# Building an Antibody Interface Around a Lysine

At the centre of this site is a lysine on a target loop, and a binder can use it in two ways: its long hydrocarbon stem accepts nonpolar neighbours, while its charged tip calls for an acid. The target is peptidyl-tRNA hydrolase from Nosematidae, an enzyme that recycles peptidyl-tRNAs. The binder is an antibody Fv. All structures and binding outcomes here are computed, not measured.

Target: MKIVQYVFLRNDLKKFSKGALVAQACHSCVKAIEKFKNNVDTINYLKQIDDMHKVVLKIKQQDISDICEYFENNKIDYVTWVEQPENMITALSTRPYTEDTLHEHIEFIKKYKLF

Starting design: VH: QVQLTESGPGLVAPSQSLSITCTVSGFPLSKYFFHWVRQPPGKGLEWLVVIGRDGDADYNSALKSRLSISKDNSKSQVFLKMNSLQTDDTAMYYCARGLFMDYWGQGTTLTVSS VL: DIELTQSPATLSVTPGDSVSLSCRASQSVDINLHWYQQKSHESPRLLIKYASELMSGIPSRFSGSGSGTDFTLSINSVETEDFGMYFCQQGGSDTDTFGGGTKLEIK

Predicted starting complex, target first:
Amino acid sequence: MKIVQYVFLRNDLKKFSKGALVAQACHSCVKAIEKFKNNVDTINYLKQIDDMHKVVLKIKQQDISDICEYFENNKIDYVTWVEQPENMITALSTRPYTEDTLHEHIEFIKKYKLF
Amino acid sequence: QVQLTESGPGLVAPSQSLSITCTVSGFPLSKYFFHWVRQPPGKGLEWLVVIGRDGDADYNSALKSRLSISKDNSKSQVFLKMNSLQTDDTAMYYCARGLFMDYWGQGTTLTVSS
Amino acid sequence: DIELTQSPATLSVTPGDSVSLSCRASQSVDINLHWYQQKSHESPRLLIKYASELMSGIPSRFSGSGSGTDFTLSINSVETEDFGMYFCQQGGSDTDTFGGGTKLEIK
């Protein structure tokens, strides 16, 4: 069973270096794993650590509220990364999910282009 | 408390170079973006340059060949250099902290005159 | 570079009036448009980021709207401390640009 973590990374942070931007995605992924460490999908994801899968999607500042609202309304587990000192969301990550669990939400997720 | 203080030469002859320093205190310089912005007397704001946390810089396209920015995190100082000064470079020069310029210094006046 | 055109250049009002200041970009900046106030003999102060996000400590009579190329700063019931210059600034590219400013003055 394929287990995937979805990452939504800001593509409108034009002054961030490539390294700084990649770090934002890393922060959000690690935060999601820690927050949901007792979830069975997270446990299984980490048991298969050499085969872990991530999907990284492009978002803009204005997309964040829509994504958060959708995930809250559909009880999808996720985190946001708030970058300091700017105090702004730079990335969001779901916890790891089996593909079957998110099947009915794939249309929403595919609104956003691959990074 | 957050402080940004610009200091510079005040008066410079045409064709010379400008060197201005922004000295900061009350926060770690290394964590912030910094901008330089100027304002000619009685006129609007002109953005000059930004330096990122890792030292990458982006410059005003029209002035790029004459500008350079650098910083020294250990001294809490940001530096602006401008070459080939002309009288129309006369302005108030500000440093501003953060990606969104949420904190500004009080500025320092540069006059370019013979 | 992205040019920003602010209008009107000067806006004369009586305290208590409600006003709107315009900023137009030469190309889309999405919501990467920010508003600053500069009172006489002072440094600029950030009022609004991302077109509509009011900064902490700024009175709620200020609001911003717009996206793409057309943006508006609104002041509901102007107070005497609001007179001064207002600048828009775009951050949608690696270079920043300020508008020419709008002077808000007492009638």
């Amino acid at each position: 069973m394929k287990i995937v973590q979805y990452v939504f990374l800001r593509n409108d942070l034009k002054k961030f270096s490539k390294g700084a931007l990649v770090a934002q995605a890393c922060h959000s992924c690690v935060k999601a794993i820690e927050k949901f460490k007792n979830n069975v999908d997270t446990i299984n994801y980490l048991k298969q650590i050499d085969d872990m899968h991530k999907v990284v999607l492009k978002i803009k500042q204005q997309d964040i509220s829509d994504i958060c609202e959708y995930f809250e309304n559909n009880k999808i587990d996720y985190v946001t990364w708030v970058e300091q000192p700017e105090n702004m969301i730079t990335a969001l990550s779901t916890r790891p999910y089996t593909e079957d669990t998110l099947h009915e939400h794939i249309e929403f997720i595919k609104k956003y282009k691959l990074f | 408390q957050v402080q940004l203080t610009e200091s510079g030469p005040g008066l410079v002859a045409p064709s010379q170079s400008l060197s201005i320093t922004c000295t900061v205190s009350g926060f770690p310089l290394s964590k912030y973006f910094f901008h330089w912005v100027r304002q000619p007397p009685g006129k609007g704001l002109e953005w000059l340059v930004v330096i990122g946390r890792d030292g990458d810089a982006d410059y005003n396209s029209a002035l790029k060949s004459r500008l350079s920015i650098s910083k020294d995190n250990s001294k809490s100082q940001v530096f602006l250099k401008m070459n080939s000064l002309q009288t129309d470079d006369t302005a108030m020069y500000y440093c501003a902290r953060g990606l969104f310029m949420d904190y500004w210094g009080q500025g320092t006046t540069l006059t370019v005159s013979s | 570079d992205i040019e920003l055109t602010q209008s009107p250049a000067t806006l004369s009002v009586t305290p208590g009036d409600s006003v709107s200041l315009s900023c137009r970009a030469s190309q889309s900046v999405d919501i990467n448009l920010h508003w600053y106030q500069q009172k006489s003999h002072e440094s600029p102060r950030l009022l609004i980021k991302y077109a509509s996000e009011l900064m902490s400590g700024i009175p709620s009579r200020f609001s911003g709207s717009g996206s793409g190329t057309d943006f508006t700063l609104s002041i509901n019931s102007v107070e005497t401390e609001d007179f001064g210059m207002y600048f828009c600034q775009q951050g949608g590219s690696d270079t920043d640009t300020f508008g020419g400013g709008t002077k808000l003055e007492i009638k």

The prefixes H: and L: mark the binder's heavy and light chains; residues without a prefix belong to the target. Numbering runs sequentially along each chain.

The lysine is Lys15. In the starting model, H:Phe33, H:Val50 and H:Leu99 lie against it, L:Asp96 forms a salt bridge with it, and the backbone of L:Ser93 hydrogen-bonds to it. The heavy chain also reaches Phe16, Ser17 and the acidic stretch around Glu83 and Glu86, while the light chain covers Lys60, Gln61 and Gln62. Each mutant below is compared with the incumbent, the best design so far.

## L:Glu53 to Arg

The first mutant carries one substitution in CDR-L2, L:Glu53 to Arg, and its predicted binding is about the same as the incumbent's. L:Glu53 hydrogen-bonds to Gln61; the arginine makes only slight contact there. Gln61 is neutral, so it probably has little preference between an acid and a base. The incumbent stays as it was.

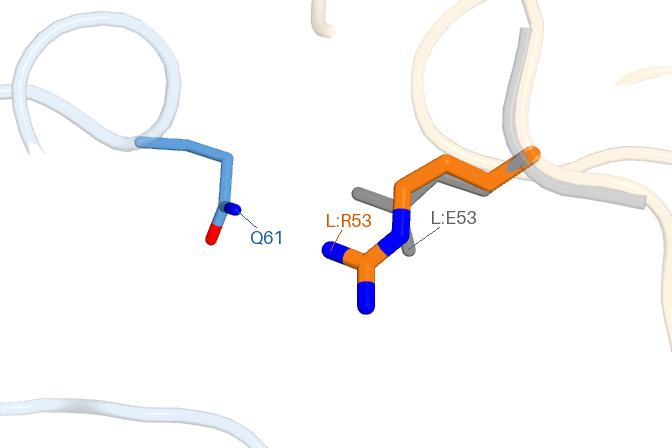
L:Glu53 to Arg beside target Gln61, with the old side chain in gray, the new one in orange and the target in blue. The close-ups each come from a single predicted structure, whose polar contacts are dashed; the text follows the consensus of the predictions, so the two can differ.

## H:Asp54 to Ser

In CDR-H2, H:Asp54 becomes Ser, and the mutant is predicted to bind far more weakly. The aspartate hydrogen-bonds to Ser17, whereas the model cannot place the serine reliably against the target. Serine is polar too, but it is shorter and uncharged, which may leave it a poor substitute. The incumbent is kept.

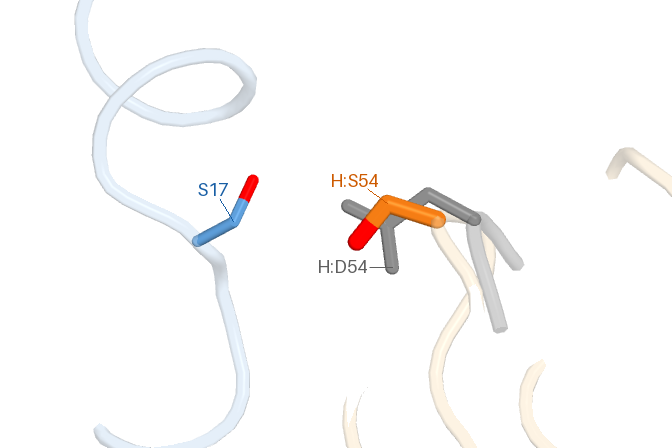
H:Asp54 to Ser, shown with target Ser17.

## H:Phe33 to Leu

This substitution exchanges one nonpolar side chain for another in CDR-H1: H:Phe33 to Leu. The result is a far poorer predicted binder. H:Phe33 rests against Lys15 and Phe16, and the leucine has no dependable position in the model. Leucine is greasy but lacks a ring, so an aromatic face is probably what this pair of residues favours. The incumbent does not change.

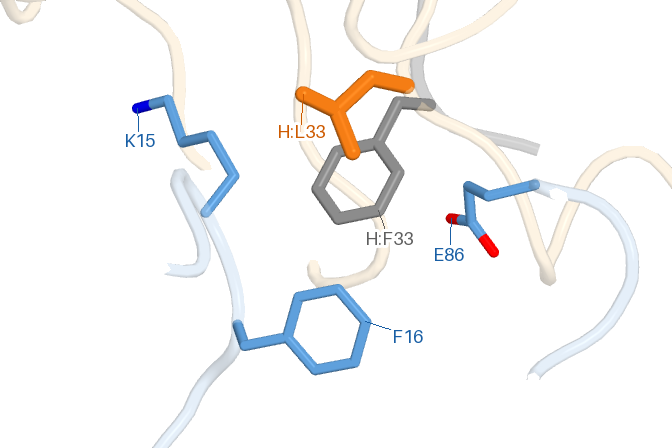
H:Phe33 to Leu, shown with target Lys15, Phe16 and Glu86.

## H:Tyr32 to Thr with H:Asp56 to Phe

Two heavy-chain substitutions come together here, H:Tyr32 to Thr in CDR-H1 and H:Asp56 to Phe in CDR-H2. The double mutant is predicted to bind far more weakly, and the incumbent remains. H:Tyr32 lies against Pro85, while H:Asp56 only grazes Ser17; neither replacement is placed with confidence. Losing the tyrosine's broad ring next to a proline is a plausible cause, but the pair cannot be separated.

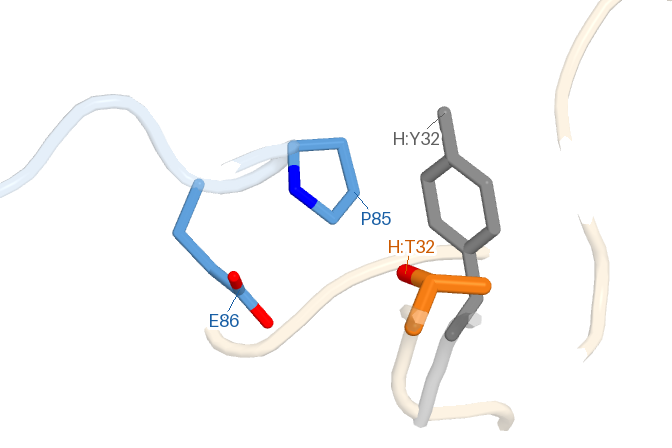
H:Tyr32 to Thr, shown with target Pro85 and Glu86.

## L:Ile31 to Thr

In CDR-L1, L:Ile31 becomes Thr, and this mutant is a better predicted binder. The isoleucine sits against Gln61 and Gln62 without hydrogen-bonding to either. Threonine hydrogen-bonds to both and still keeps nonpolar contact with Gln62. A side chain that is part polar, part greasy probably suits two glutamines better than a purely greasy one. L:Lys49 also gains a hydrogen bond to the backbone of Glu86. This mutant becomes the incumbent.

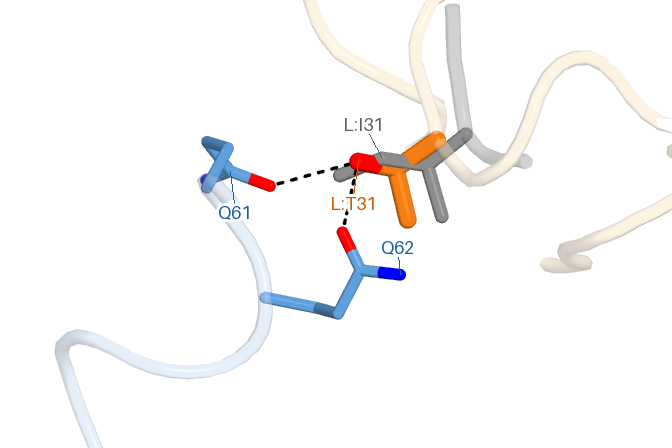
L:Ile31 to Thr, shown with target Gln61 and Gln62.

## L:Tyr50 to Gly

L:Tyr50 to Gly removes an entire side chain from CDR-L2, yet predicted binding stays about level. The tyrosine hydrogen-bonds to Arg10 and lies against Gln61; glycine keeps only a hydrogen bond from its own backbone to Gln61. Elsewhere, H:Phe100 gains contact with Glu86 and L:Asn32 hydrogen-bonds to the backbone of Asp12, while L:Thr31 loses its bond to Gln62 and L:Glu53 its bond to Gln61. These gains may offset the losses. The incumbent, with its tyrosine, is retained.

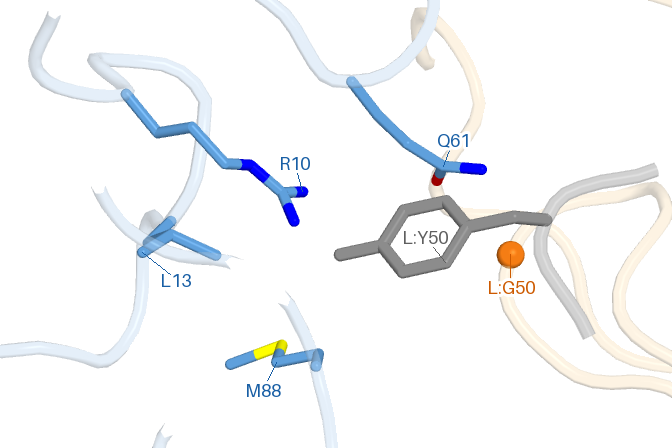
L:Tyr50 to Gly, shown with target Arg10, Leu13, Gln61 and Met88.

## L:Thr31 to Ser

The incumbent's threonine is now trimmed by one methyl group, L:Thr31 to Ser, and the mutant is predicted to bind more weakly. Serine retains the hydrogen bond to Gln62 but loses the one to Gln61, along with the nonpolar contact. Since serine keeps the hydroxyl, the missing methyl probably matters. Threonine stays in the incumbent.

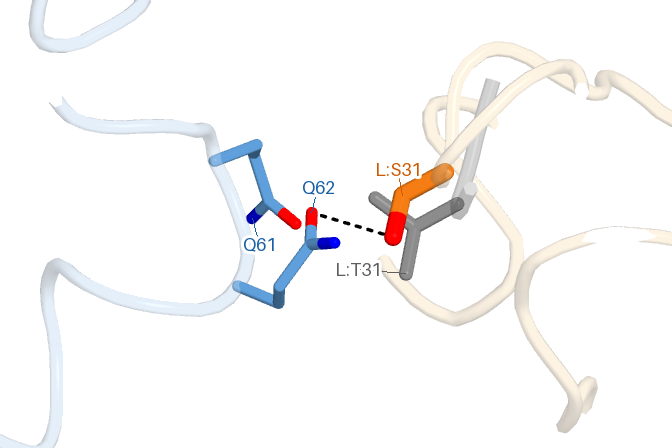
L:Thr31 to Ser, shown with target Gln61 and Gln62.

## L:Tyr50 to Thr with L:Asp96 to Ile

This mutant pairs L:Tyr50 to Thr in CDR-L2 with L:Asp96 to Ile in CDR-L3. It is a poorer predicted binder, so the incumbent stands. The threonine keeps only a faint touch on Gln61, and the isoleucine gives up the salt bridge to Lys15. H:Asp58 and the backbone of L:Asp94 form new bonds to Lys15, but the backbone bond from L:Ser93 disappears. Isoleucine cannot answer the lysine's charge, a likely part of the loss, though the two changes are not tested apart.

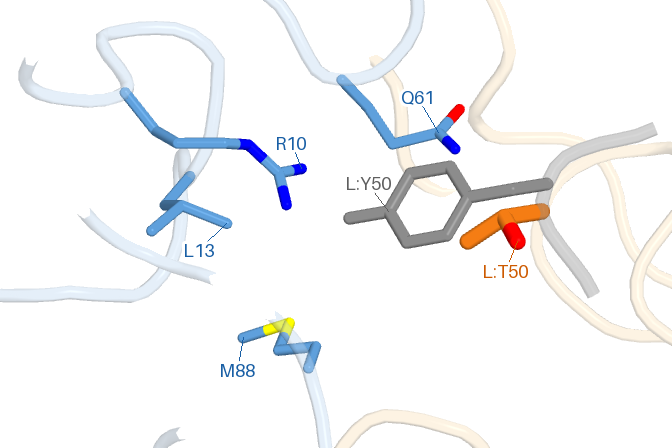
L:Tyr50 to Thr, shown with target Arg10, Leu13, Gln61 and Met88.

## H:Phe100 to Tyr

In CDR-H3, H:Phe100 to Tyr adds a single hydroxyl, and the mutant is predicted to bind more weakly. Phenylalanine rests on Met88; tyrosine instead hydrogen-bonds to the backbone of Glu86. On the light chain, L:Thr31, L:Lys49 and L:Tyr50 each lose a hydrogen bond. The added polarity probably suits the greasy Met88 less well than a plain ring does. The incumbent keeps its phenylalanine.

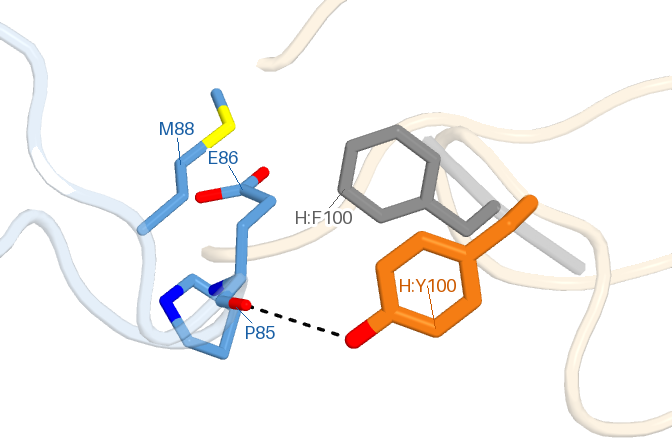
H:Phe100 to Tyr, shown with target Pro85, Glu86 and Met88.

## H:Tyr32 to Met with H:Arg53 to Trp

H:Tyr32 to Met in CDR-H1 is joined by H:Arg53 to Trp in CDR-H2, and the double mutant is a far poorer predicted binder. The tyrosine lies against Pro85 and the arginine forms salt bridges with Glu83 and Glu86; the model gives neither new side chain a trustworthy position. Tryptophan has no positive charge to offer the two acids, which may explain part of the fall. The incumbent is unchanged.

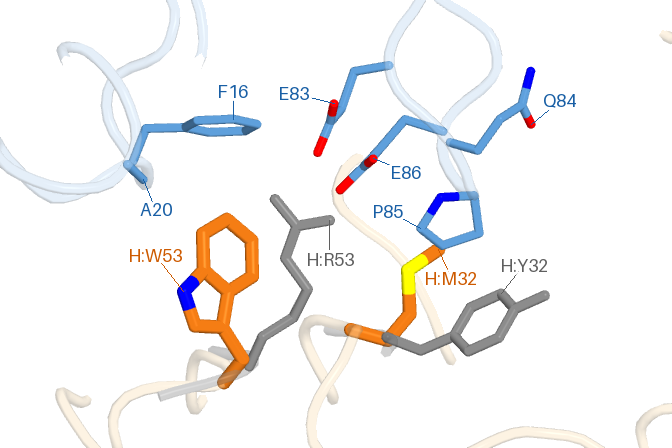
H:Tyr32 to Met and H:Arg53 to Trp, shown with target Phe16, Ala20, Glu83, Gln84, Pro85 and Glu86.

## H:Arg53 to Phe with H:Asp54 to Ser

Two neighbours in CDR-H2 change at once, H:Arg53 to Phe and H:Asp54 to Ser. Predicted binding is far weaker, and the incumbent holds. The salt bridges to Glu83 and Glu86 vanish, as does the aspartate's light contact with Ser17, and neither replacement settles into a lasting contact. H:Phe100 gains contact with Glu86, evidently not enough to compensate. The serine alone was enough for a large loss earlier, so the phenylalanine's share is unknown.

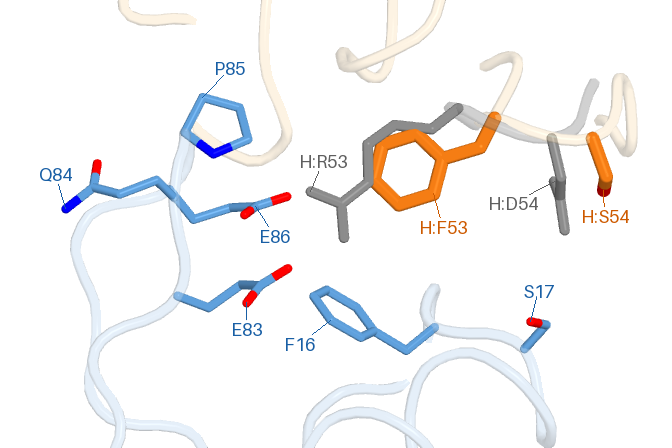
H:Arg53 to Phe and H:Asp54 to Ser, shown with target Phe16, Ser17, Glu83, Gln84, Pro85 and Glu86.

## H:Val50 to Asp with L:Gly92 to Asn

H:Val50 to Asp in CDR-H2 places an acid beside Lys15, while L:Gly92 to Asn alters CDR-L3. The mutant is predicted to bind more weakly. This is surprising, because the new aspartate stays against Lys15 and adds a salt bridge, as does H:Asp58. L:Ser93 loses its backbone bond to Lys15 while L:Asp94 gains one, and residue 92 only skims Lys14 before and after. The contacts do not explain the result. The incumbent remains.

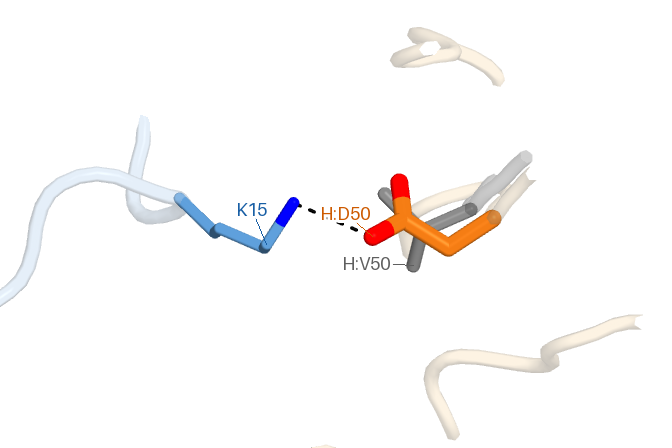
H:Val50 to Asp, shown with target Lys15.

## H:Tyr32 to Gln with H:Phe33 to Tyr

Both substitutions fall in CDR-H1: H:Tyr32 to Gln and H:Phe33 to Tyr. This is a far poorer predicted binder, and the incumbent is kept. The original rings cover Pro85 on one side and Lys15 with Phe16 on the other; neither new residue is confidently positioned. Glutamine offers Pro85 no ring, a possible cause, but the effect of the tyrosine cannot be isolated.

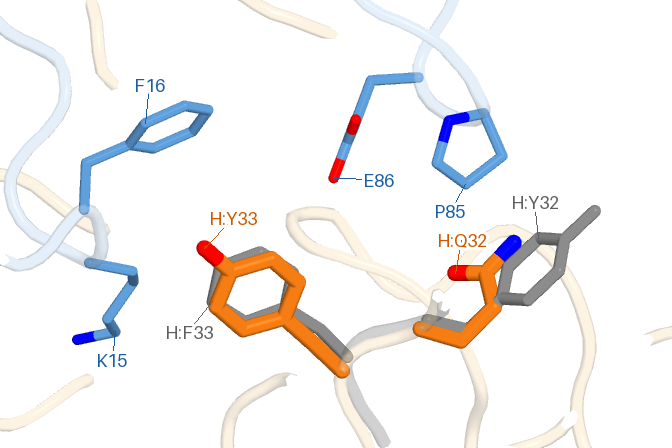
H:Tyr32 to Gln and H:Phe33 to Tyr, shown with target Lys15, Phe16, Pro85 and Glu86.

## H:Asp58 to Phe with L:Asp94 to Thr

Here two acids near the lysines are replaced, H:Asp58 to Phe in CDR-H2 and L:Asp94 to Thr in CDR-L3. The double mutant is predicted to bind more tightly and becomes the incumbent. H:Asp58 has only marginal contact with Lys15, whereas the phenylalanine lies firmly against it, probably using the lysine's hydrocarbon stem. Residue 94 touches Lys14 and Lys15 lightly in both versions. The contact gain belongs to the phenylalanine, but the improvement cannot be divided between the two.

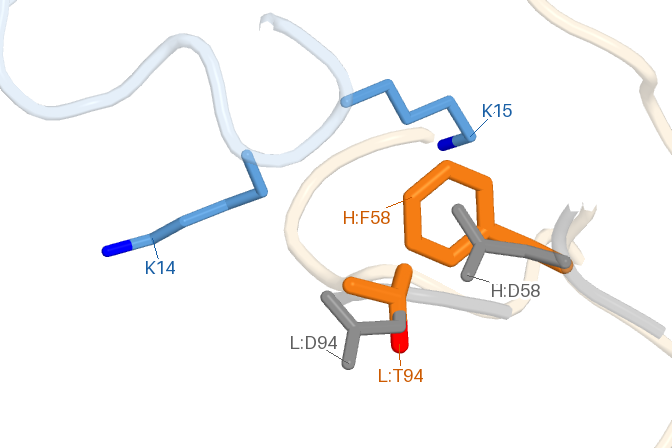
H:Asp58 to Phe and L:Asp94 to Thr, shown with target Lys14 and Lys15.

## L:Lys49 to Arg

At the framework position just before CDR-L2, L:Lys49 becomes Arg, and the mutant is a better predicted binder. Both side chains hydrogen-bond to the backbone of Glu86 and Asn87. H:Phe100 gains contact with Glu86, while H:Leu99 loses Met88 and L:Glu53 loses Gln61. Arginine preserves the positive charge near Glu86, but the contacts do not clearly show why it does better. This mutant becomes the incumbent.

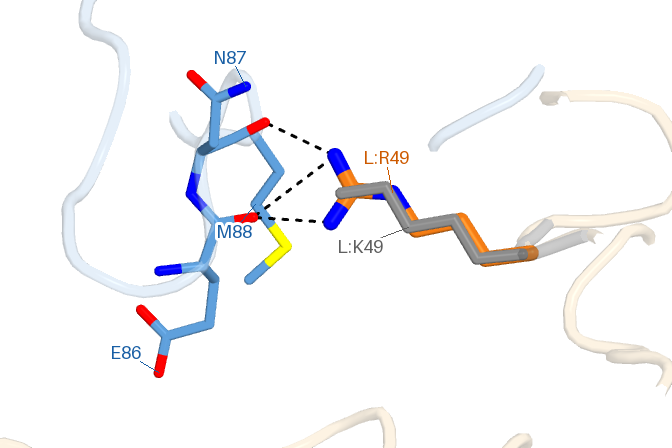
L:Lys49 to Arg, shown with target Glu86, Asn87 and Met88.

## The Final Design

The last incumbent is the best design overall. It carries L:Ile31 to Thr, H:Asp58 to Phe, L:Asp94 to Thr and L:Lys49 to Arg, and it is predicted to bind far more tightly than the starting design.

Final design: VH: QVQLTESGPGLVAPSQSLSITCTVSGFPLSKYFFHWVRQPPGKGLEWLVVIGRDGDAFYNSALKSRLSISKDNSKSQVFLKMNSLQTDDTAMYYCARGLFMDYWGQGTTLTVSS VL: DIELTQSPATLSVTPGDSVSLSCRASQSVDTNLHWYQQKSHESPRLLIRYASELMSGIPSRFSGSGSGTDFTLSINSVETEDFGMYFCQQGGSTTDTFGGGTKLEIK

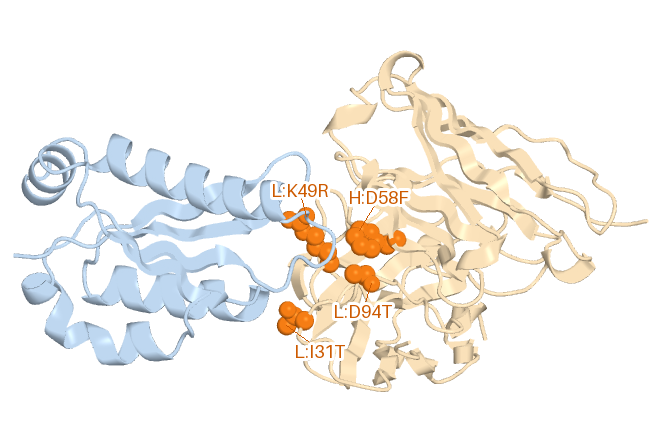
The whole final complex, with the target in pale blue, the binder in pale orange and the side chains that differ from the start as orange spheres.

## What This Target Wants from a Binder

The predictions favor a binder that treats Lys15 as both greasy and charged. Nonpolar side chains at H:33, H:50, H:58 and H:99 surround it, while L:Asp96 supplies the acid. More acid is not clearly better: H:Val50 to Asp adds a salt bridge in a mutant that does worse, although L:Gly92 changes with it.

CDR-H1 appears to need its aromatic pair. Leucine alone at H:33 is very costly, and every mutant that replaces H:Tyr32 fares far worse, though always alongside a second change. In CDR-H2, H:Asp54 should stay, since serine alone is very costly. Keeping H:Arg53 opposite Glu83 and Glu86 is prudent, but its own contribution is never isolated. At H:100, phenylalanine is favored over tyrosine.

On the light chain, position 31 favors threonine over both isoleucine and serine, and position 49 favors arginine over lysine. Positions 50 and 53 look more forgiving: L:Tyr50 to Gly and L:Glu53 to Arg each leave predicted binding about level. The changes to avoid first are therefore loss of the CDR-H1 rings and loss of the acid at H:54.